User: My target is a nuclear transport factor 2 family protein from Nocardiaceae.

Target sequence: MTAADSHPEDAHSLPSQLLTLVAVQEIQRVMARYSQFVSARRYGEWAGLFAADGQFTGPEGVRAEGTEGLEKYIRASHAGWVMKQITTNSLIDVDLGKGTATASSDWFVFRVDGGQNRVAAVGRYEDEYVLTAGRWRIQRRHAVTLKDGVVGGATVPDAG

Starting 83-residue minibinder: GYDDLSPEEKERYDRSTRAEAKVKVRAFMDFLEEIEEERRRRRRDDDDDDDAEYAADLAATRARLAAKAEKLPPEELLLLFVA

Co-folded model of the target and the binder:
């Protein structure tokens, strides 16, 4: 007996497409909350967006793990800085069967300094998400800054 | 842009940039030192091999970042740590 098709639920079926759209929207809300929480210095809520064993690796190569480690990381990396982060251009691929997703997105950080709002950094996130207890959470996020000679660095045309 | 600022405005901007950079660098180095120490203090139970290796990796990373912090201008230091 040949099992020519052992997947009665097709990834193109309407129910699967609807569940995928819901997952994508929920993950996009996590991304939006991430940026809003870090910008508002709501660091405990930021860490809560991650899975309990979730990981973040910063552009400097340091990895933070778990809720407590993540909160310590974000408080230290954003100490003394007033900034606004925007995340956009998300691409999200959901695996409903595993309850996982991968994603990429772009981010901008604006330095807010007495009416001088400037783009301070531009980068990309590479993400893994997991569905845990009915909620999508960040399992792993890796932040990459787009270049070593950033716009605000030594290559800024401040000699002009 | 920066070049359009008066000398007074440039000095305030540079002072603010230096102050913010100093705070971030100190906070992050303290954080790294704390997690290095925490990992070294864990007893020999189920995971002390991984903890020791992780702590050594953190110490090497902290030394590398400290060396960068001595060489980079304040504007670049602000951009070094972004989540």
């Amino acid at each position: 007996m040949t099992a020519a098709d052992s997947h009665p639920e097709d990834a193109h079926s309407l129910p699967s497409q609807l569940l995928t759209l819901v997952a994508v929207q929920e993950i996009q809300r996590v991304m939006a909350r991430y940026s809003q929480f870090v910008s508002a210095r709501r660091y405990g809520e930021w860490a809560g967006l991650f899975a309990a064993d979730g990981q973040f690796t910063g552009p400097e190569g340091v990895r933070a793990e778990g809720t407590e480690g993540l909160e310590k990381y974000i408080r230290a990396s954003h100490a003394g800085w007033v900034m606004k982060q925007i995340t956009t251009n998300s691409l999200i691929d959901v695996d409903l069967g595993k309850g996982t997703a991968t994603a990429s997105s772009d981010w901008f950080v604006f330095r807010v300094d007495g009416g001088q709002n400037r783009v301070a950094a531009v980068g990309r996130y590479e993400d893994e998400y997991v569905l845990t207890a009915g909620r999508w959470r960040i399992q792993r996020r890796h932040a990459v800054t787009l270049k070593d000679g950033v716009v605000g660095g030594a290559t800024v045309p401040d000699a002009g | 842009g920066y070049d359009d600022l008066s000398p007074e405005e440039k000095e305030r901007y540079d002072r603010s940039t230096r102050a913010e950079a100093k705070v971030k660098v100190r906070a992050f180095m303290d954080f790294l030192e704390e997690i290095e120490e925490e990992r070294r203090r864990r007893r020999r139970d189920d995971d002390d091999d991984d903890d020791a290796e992780y702590a050594a990796d953190l110490a090497a990373t902290r030394a590398r970042l400290a060396a960068k912090a001595e060489k980079l201008p304040p504007e670049e230091l602000l951009l070094l740590f972004v989540a």

What is the site like?

Expert: It combines a helical surface around target Y73 and A76, loops carrying E60 and W81, and strands bearing W107, R111 and Y125. All structures and binding effects here are computed, not measured.

User: How do E20M, F28Y, R39Q and L58Y affect the bound state?

Expert: They are predicted to destabilise it, so the start remains the incumbent. In binder helix 1, M20 and Q39 lose salt bridges to target R111 and E65. Y28 gains a hydrogen bond to target R63's backbone but leaves E60, A76 and S77. Helix 2's Y58 reaches target R63, apparently without offsetting the losses.

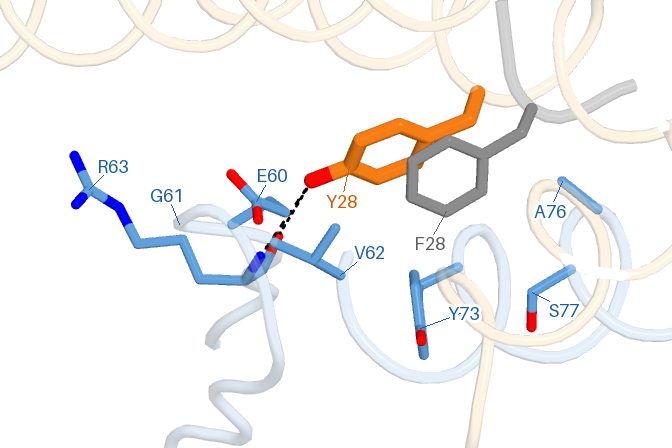
Binder F28Y, old side chain gray and new orange, with target residues including V62, R63 and Y73 in blue. The close-ups each come from a single predicted structure, whose polar contacts are dashed; the discussion ignores those that don't recur across predictions.

User: Is it true that D3N, F31L, L78H and L79V leave binding unaffected?

Expert: No, predicted binding drops sharply, and the binder cannot be placed reliably. Previously, F31 lay against target K72, Y73 and A76, while helix 3's L78 and L79 met target R111 and A120 respectively. Disturbing both patches may be responsible.

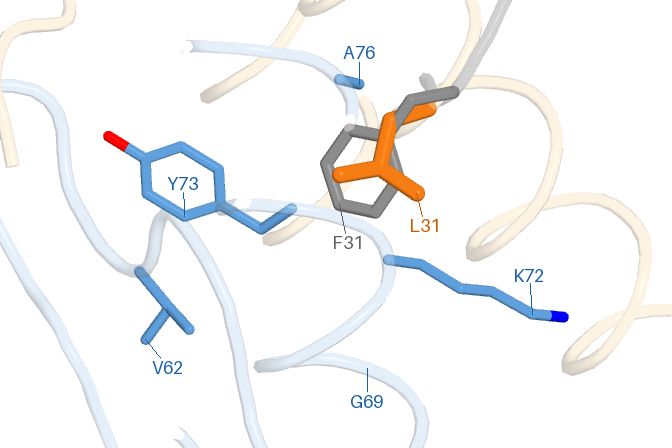
Binder F31L with target K72, Y73 and A76.

User: Do T17W, Y54P and L65H make the binder less effective?

Expert: Yes, far less in the prediction, with no dependable arrangement. T17 had hydrogen-bonded to target R111, and L65 rested against target E60. Y54 only grazed the target, but proline there could disrupt helix 2.

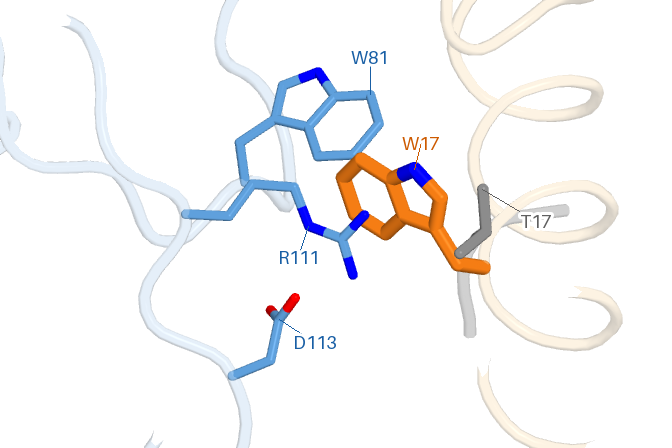
Binder T17W with target W81, R111 and D113.

User: How would you characterise the impact of S16R, F28M and D48S?

Expert: The modelled bound state is stabilised, making this the incumbent. Where S16 hardly reached the target, R16 forms a salt bridge with target D113 and a hydrogen bond to V112's backbone, despite approaching positive R111. Flexible M28 keeps target Y73, A76 and S77, releasing E60 and V62. Loop residue 48 stays unengaged. The new bridge plausibly helps, though this step doesn't isolate it.

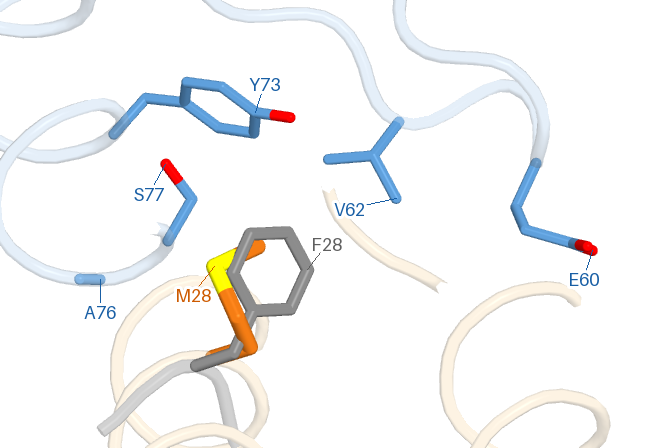
Binder F28M with target Y73, A76 and S77.

User: Would E20K, A27Q and L65T leave binding unchanged?

Expert: No, computed binding falls steeply, leaving no trustworthy placement. K20 puts a positive charge where glutamate paired with target R111, suggesting repulsion. Glutamine may crowd A27's contact with target A76, and threonine shortens the side chain that met target E60.

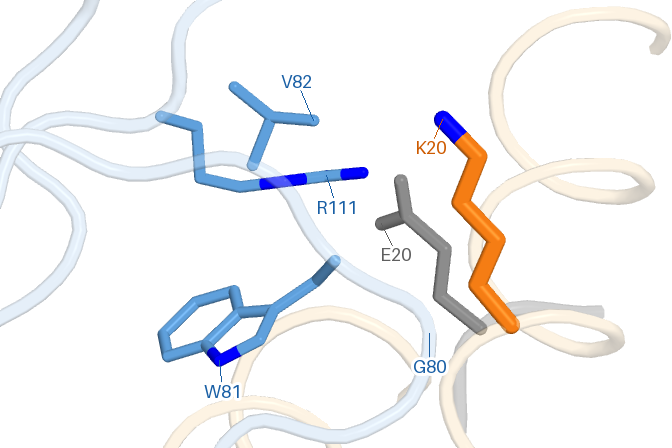
Binder E20K, overlaid on the earlier design's pose, with target G80, W81 and R111.

User: Do K24R, L32E, L80I and A83P weaken binding?

Expert: Yes, the predicted loss is large, and the complex uncertain. K24 had hydrogen-bonded to target S77's backbone, L80 met target E60, and terminal A83's backbone bonded to target Y34 and Y125. L32E puts charge where leucine touched nonpolar target V62, one possible cost.

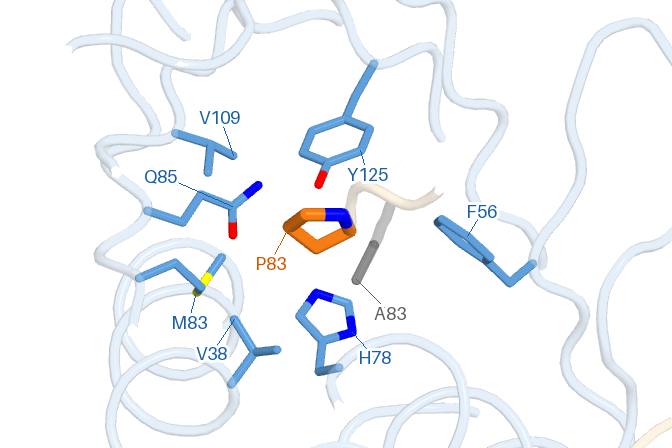
Binder A83P with target V38, F56 and Y125.

User: What do R64N, L65E, L79M and A83S do to the bound state?

Expert: They are predicted to destabilise it greatly, with no reliable geometry. Helix 2 gives up R64's salt bridge to target E60 and puts E65 near that same acid, which could repel it. The mutations at binder 79 and 83, previously against target A120 and Y125 respectively, cannot be judged separately.

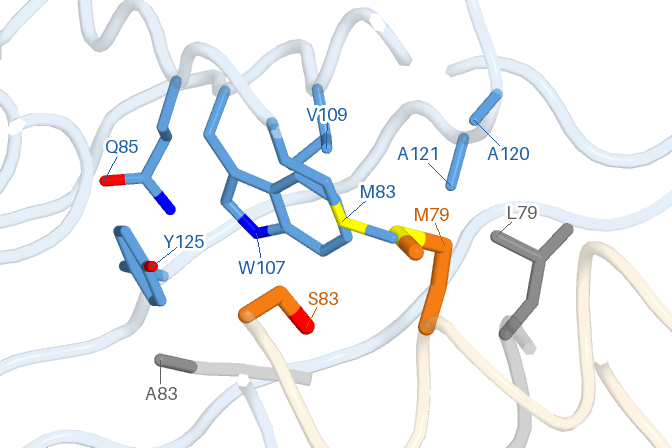
Binder A83S and L79M with target W107, A120, A121 and Y125.

User: Is binding unaffected by E20Q and D57E?

Expert: No, it is predicted to rise, and both carry forward. Q20 stays against target G80 and W81, replacing the salt bridge to R111 with a hydrogen bond. E57, like D57, has no lasting contact. Elsewhere, binder R16 no longer sits close to target R111, and binder F81 gains a backbone hydrogen bond to target E60, so the benefit may be indirect.

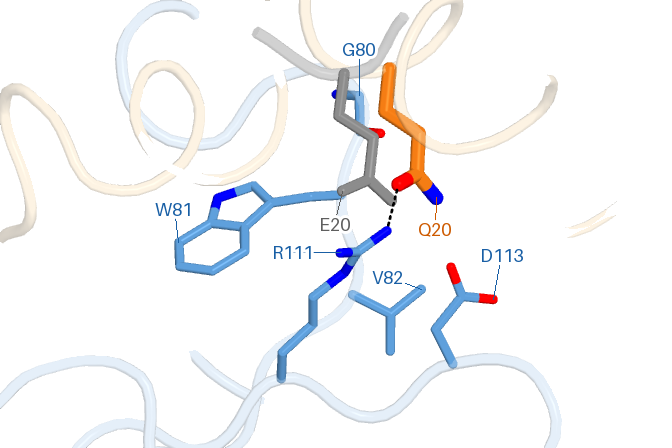
Binder E20Q with target G80, W81 and R111.

User: Do R39L, E75R, L78I and A83P render the binder less effective?

Expert: Yes, less effective as modelled. L39 loses the salt bridge to target E65, and helix 3's R75 loses those to target R111 and R118. I78 adds target R111, while P83 retains the terminal hydrogen bonds and nestles against target V38, M83 and V109. The lost charge pairs may outweigh that packing.

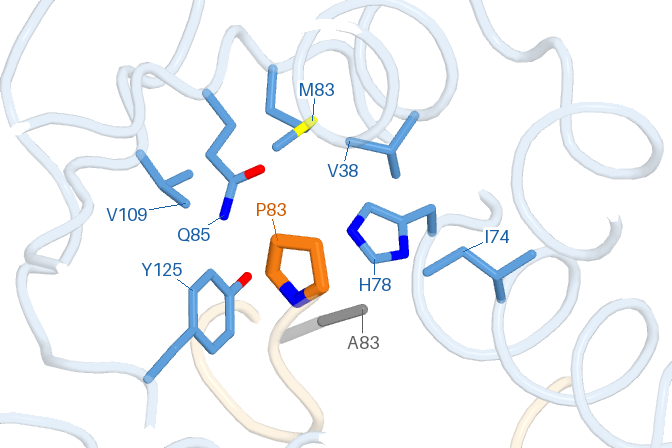
Binder A83P with target V38, M83, V109 and Y125.

User: How does the bound state respond to Y13R, Q20E, A27V and A55D?

Expert: It is strongly destabilised in the prediction. In helix 1, R13 pairs with target D113 but loses tyrosine's contacts with R111 and Q116. E20 restores its bridge to target R111, V27 adds target A79, and position 55 stays unengaged. Binder R39 and E75 each lose a salt bridge, which, with the missing aromatic ring, may explain the decline.

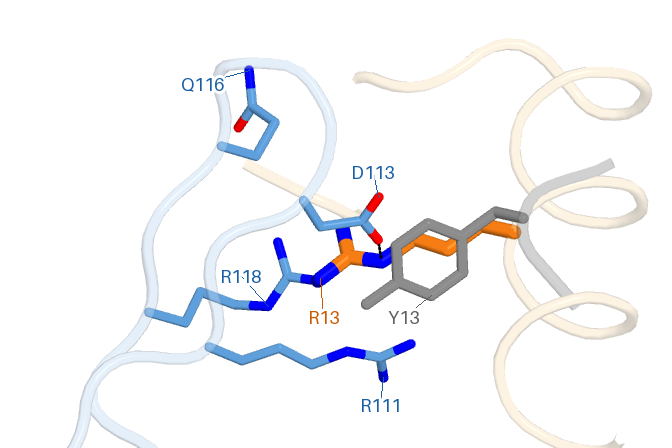
Binder Y13R with target R111, D113 and Q116.

User: Would T17W and T61L leave binding as it is?

Expert: No, a large drop is predicted. W17 still touches target R111 but lacks threonine's hydrogen bond, and binder Y13 also loses its hold on that arginine. Helix 2's L61 makes fuller contact with target V62. The bulky tryptophan probably disturbs the network around target R111.

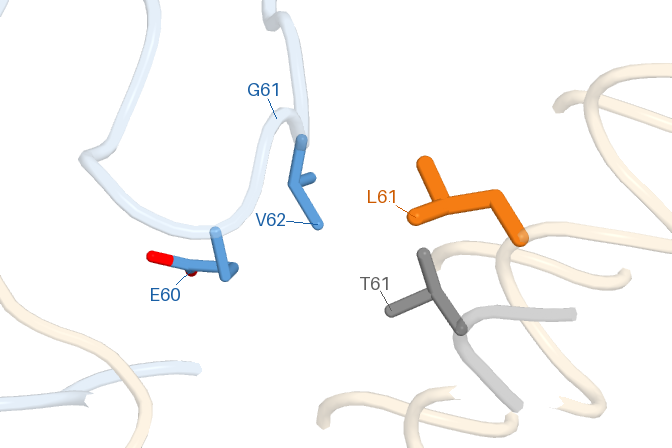
Binder T61L with target E60, G61 and V62.

User: Is the binder less effective with I35M, R44E, A63K and L79A?

Expert: No, it is predicted to be more effective, and becomes the incumbent. A79 only skims target A120, where leucine rested, while neighbouring binder L78 gains target R111. Position 35 still just brushes target R63, and 44 and 63 remain unengaged. A smaller residue might let helix 3 settle, but the contacts don't clearly explain the gain.

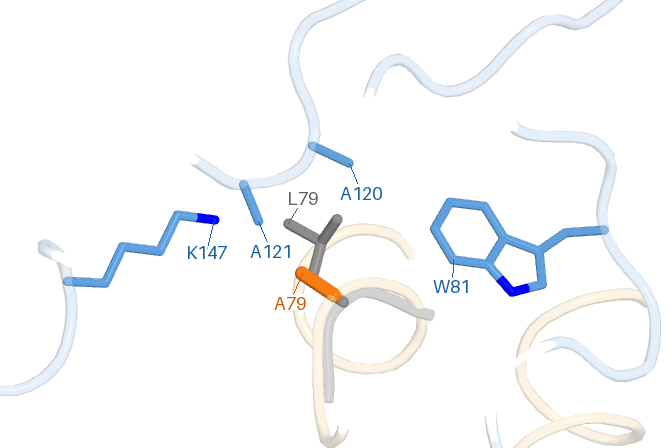
Binder L79A with target W81, A120 and A121.

User: What impact do R16F, M35P and F81L have on the complex?

Expert: The computed complex is greatly destabilised, with no credible placement. F16 cannot keep the salt bridge to target D113, proline may kink helix 1, and L81 removes the tail's ring from target E60 and V62. Any could contribute.

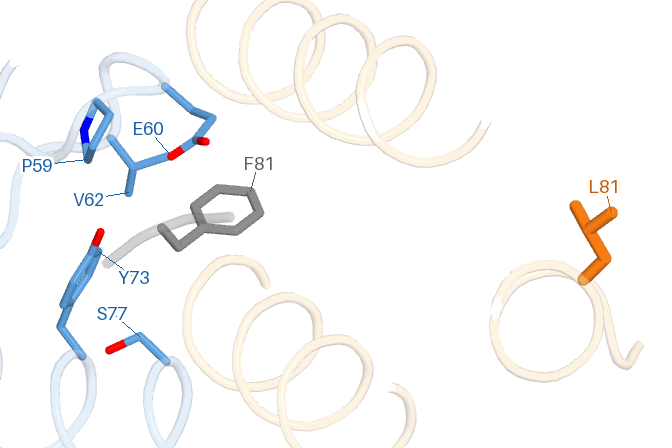
Binder F81L, overlaid on the earlier design's pose, with target E60, V62 and Y73.

User: Is it true that Y13E and L80Y make no difference?

Expert: No, predicted binding drops. E13 forms salt bridges with target R111 and R118, but sacrifices tyrosine's packing and approaches negative D113. Y80 adds a hydrogen bond to target E60's backbone, while binder F81 loses its own bond to that residue. Charge pairing seems an incomplete substitute for the ring at 13.

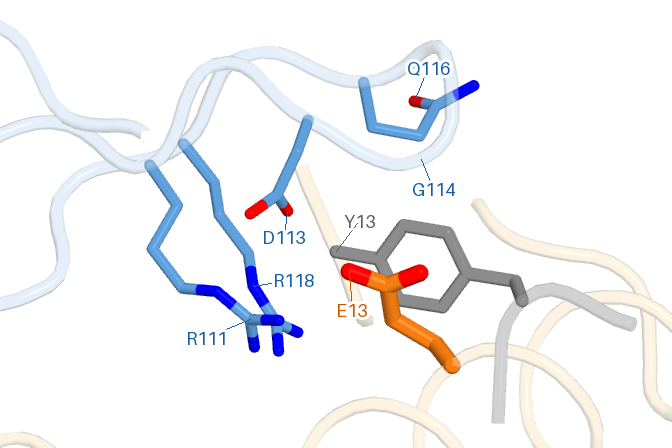
Binder Y13E with target R111, D113 and R118.

User: Do R16I, F31Q and F81Y make it a less effective binder?

Expert: Yes, much less by prediction, and the binder shifts. I16 loses target D113. Q31 hydrogen-bonds to the backbone of target G69 and Y73 but leaves A76, and Y81 trades target E60 and V62 for R63. The new polar contacts apparently cannot compensate.

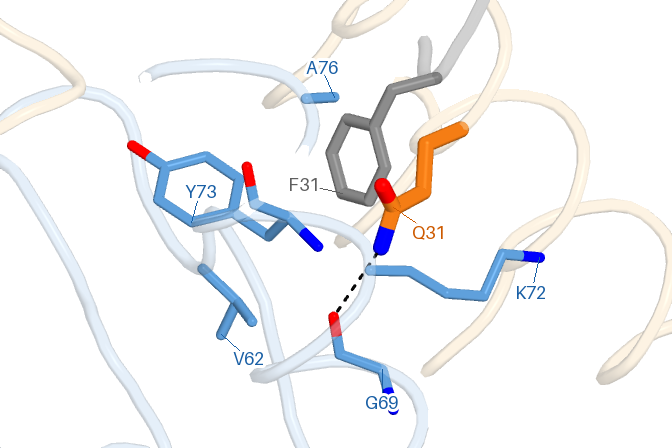
Binder F31Q with target G69, K72, Y73 and A76.

User: Which design is best overall?

Expert: The incumbent from step 12, predicted to bind far better than the start. It carries S16R, E20Q, F28M, I35M, R44E, D48S, D57E, A63K and L79A.

Its sequence: GYDDLSPEEKERYDRRTRAQAKVKVRAMMDFLEEMEEERRRRREDDDSDDDAEYAAELAATRKRLAAKAEKLPPEELLALFVA

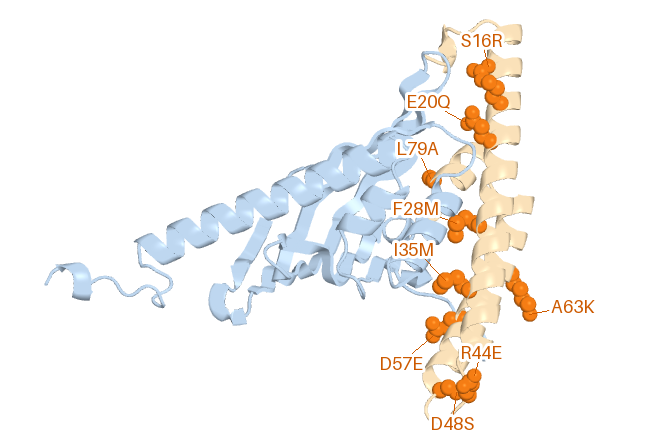
The final complex, with the target pale blue, the binder pale orange and side chains differing from the start as orange spheres.

User: What does this target want from a binder?

Expert: The predictions favor a first helix that surrounds target R111 and D113 with aromatic Y13, positive R16, small polar T17 and neutral Q20. Further along, they favor nonpolar M28 and F31 against the target helix around A76, L32 against target V62, and E34 and R39 pairing with target K72 and E65.

Near the binder's end, they favor hydrophobic L78, F81 and V82 against target W81, V62 and W107 respectively, with residue 83's backbone bonding to target Y34 and Y125. Alanine suffices at 79.

Because mutations came in groups, the cautions are inferences: avoid charge at binder 13, bulk at 17, lysine at 20, replacing F31, polar residues at 65, prolines within helices, and giving up the salt bridges of R39 and E75.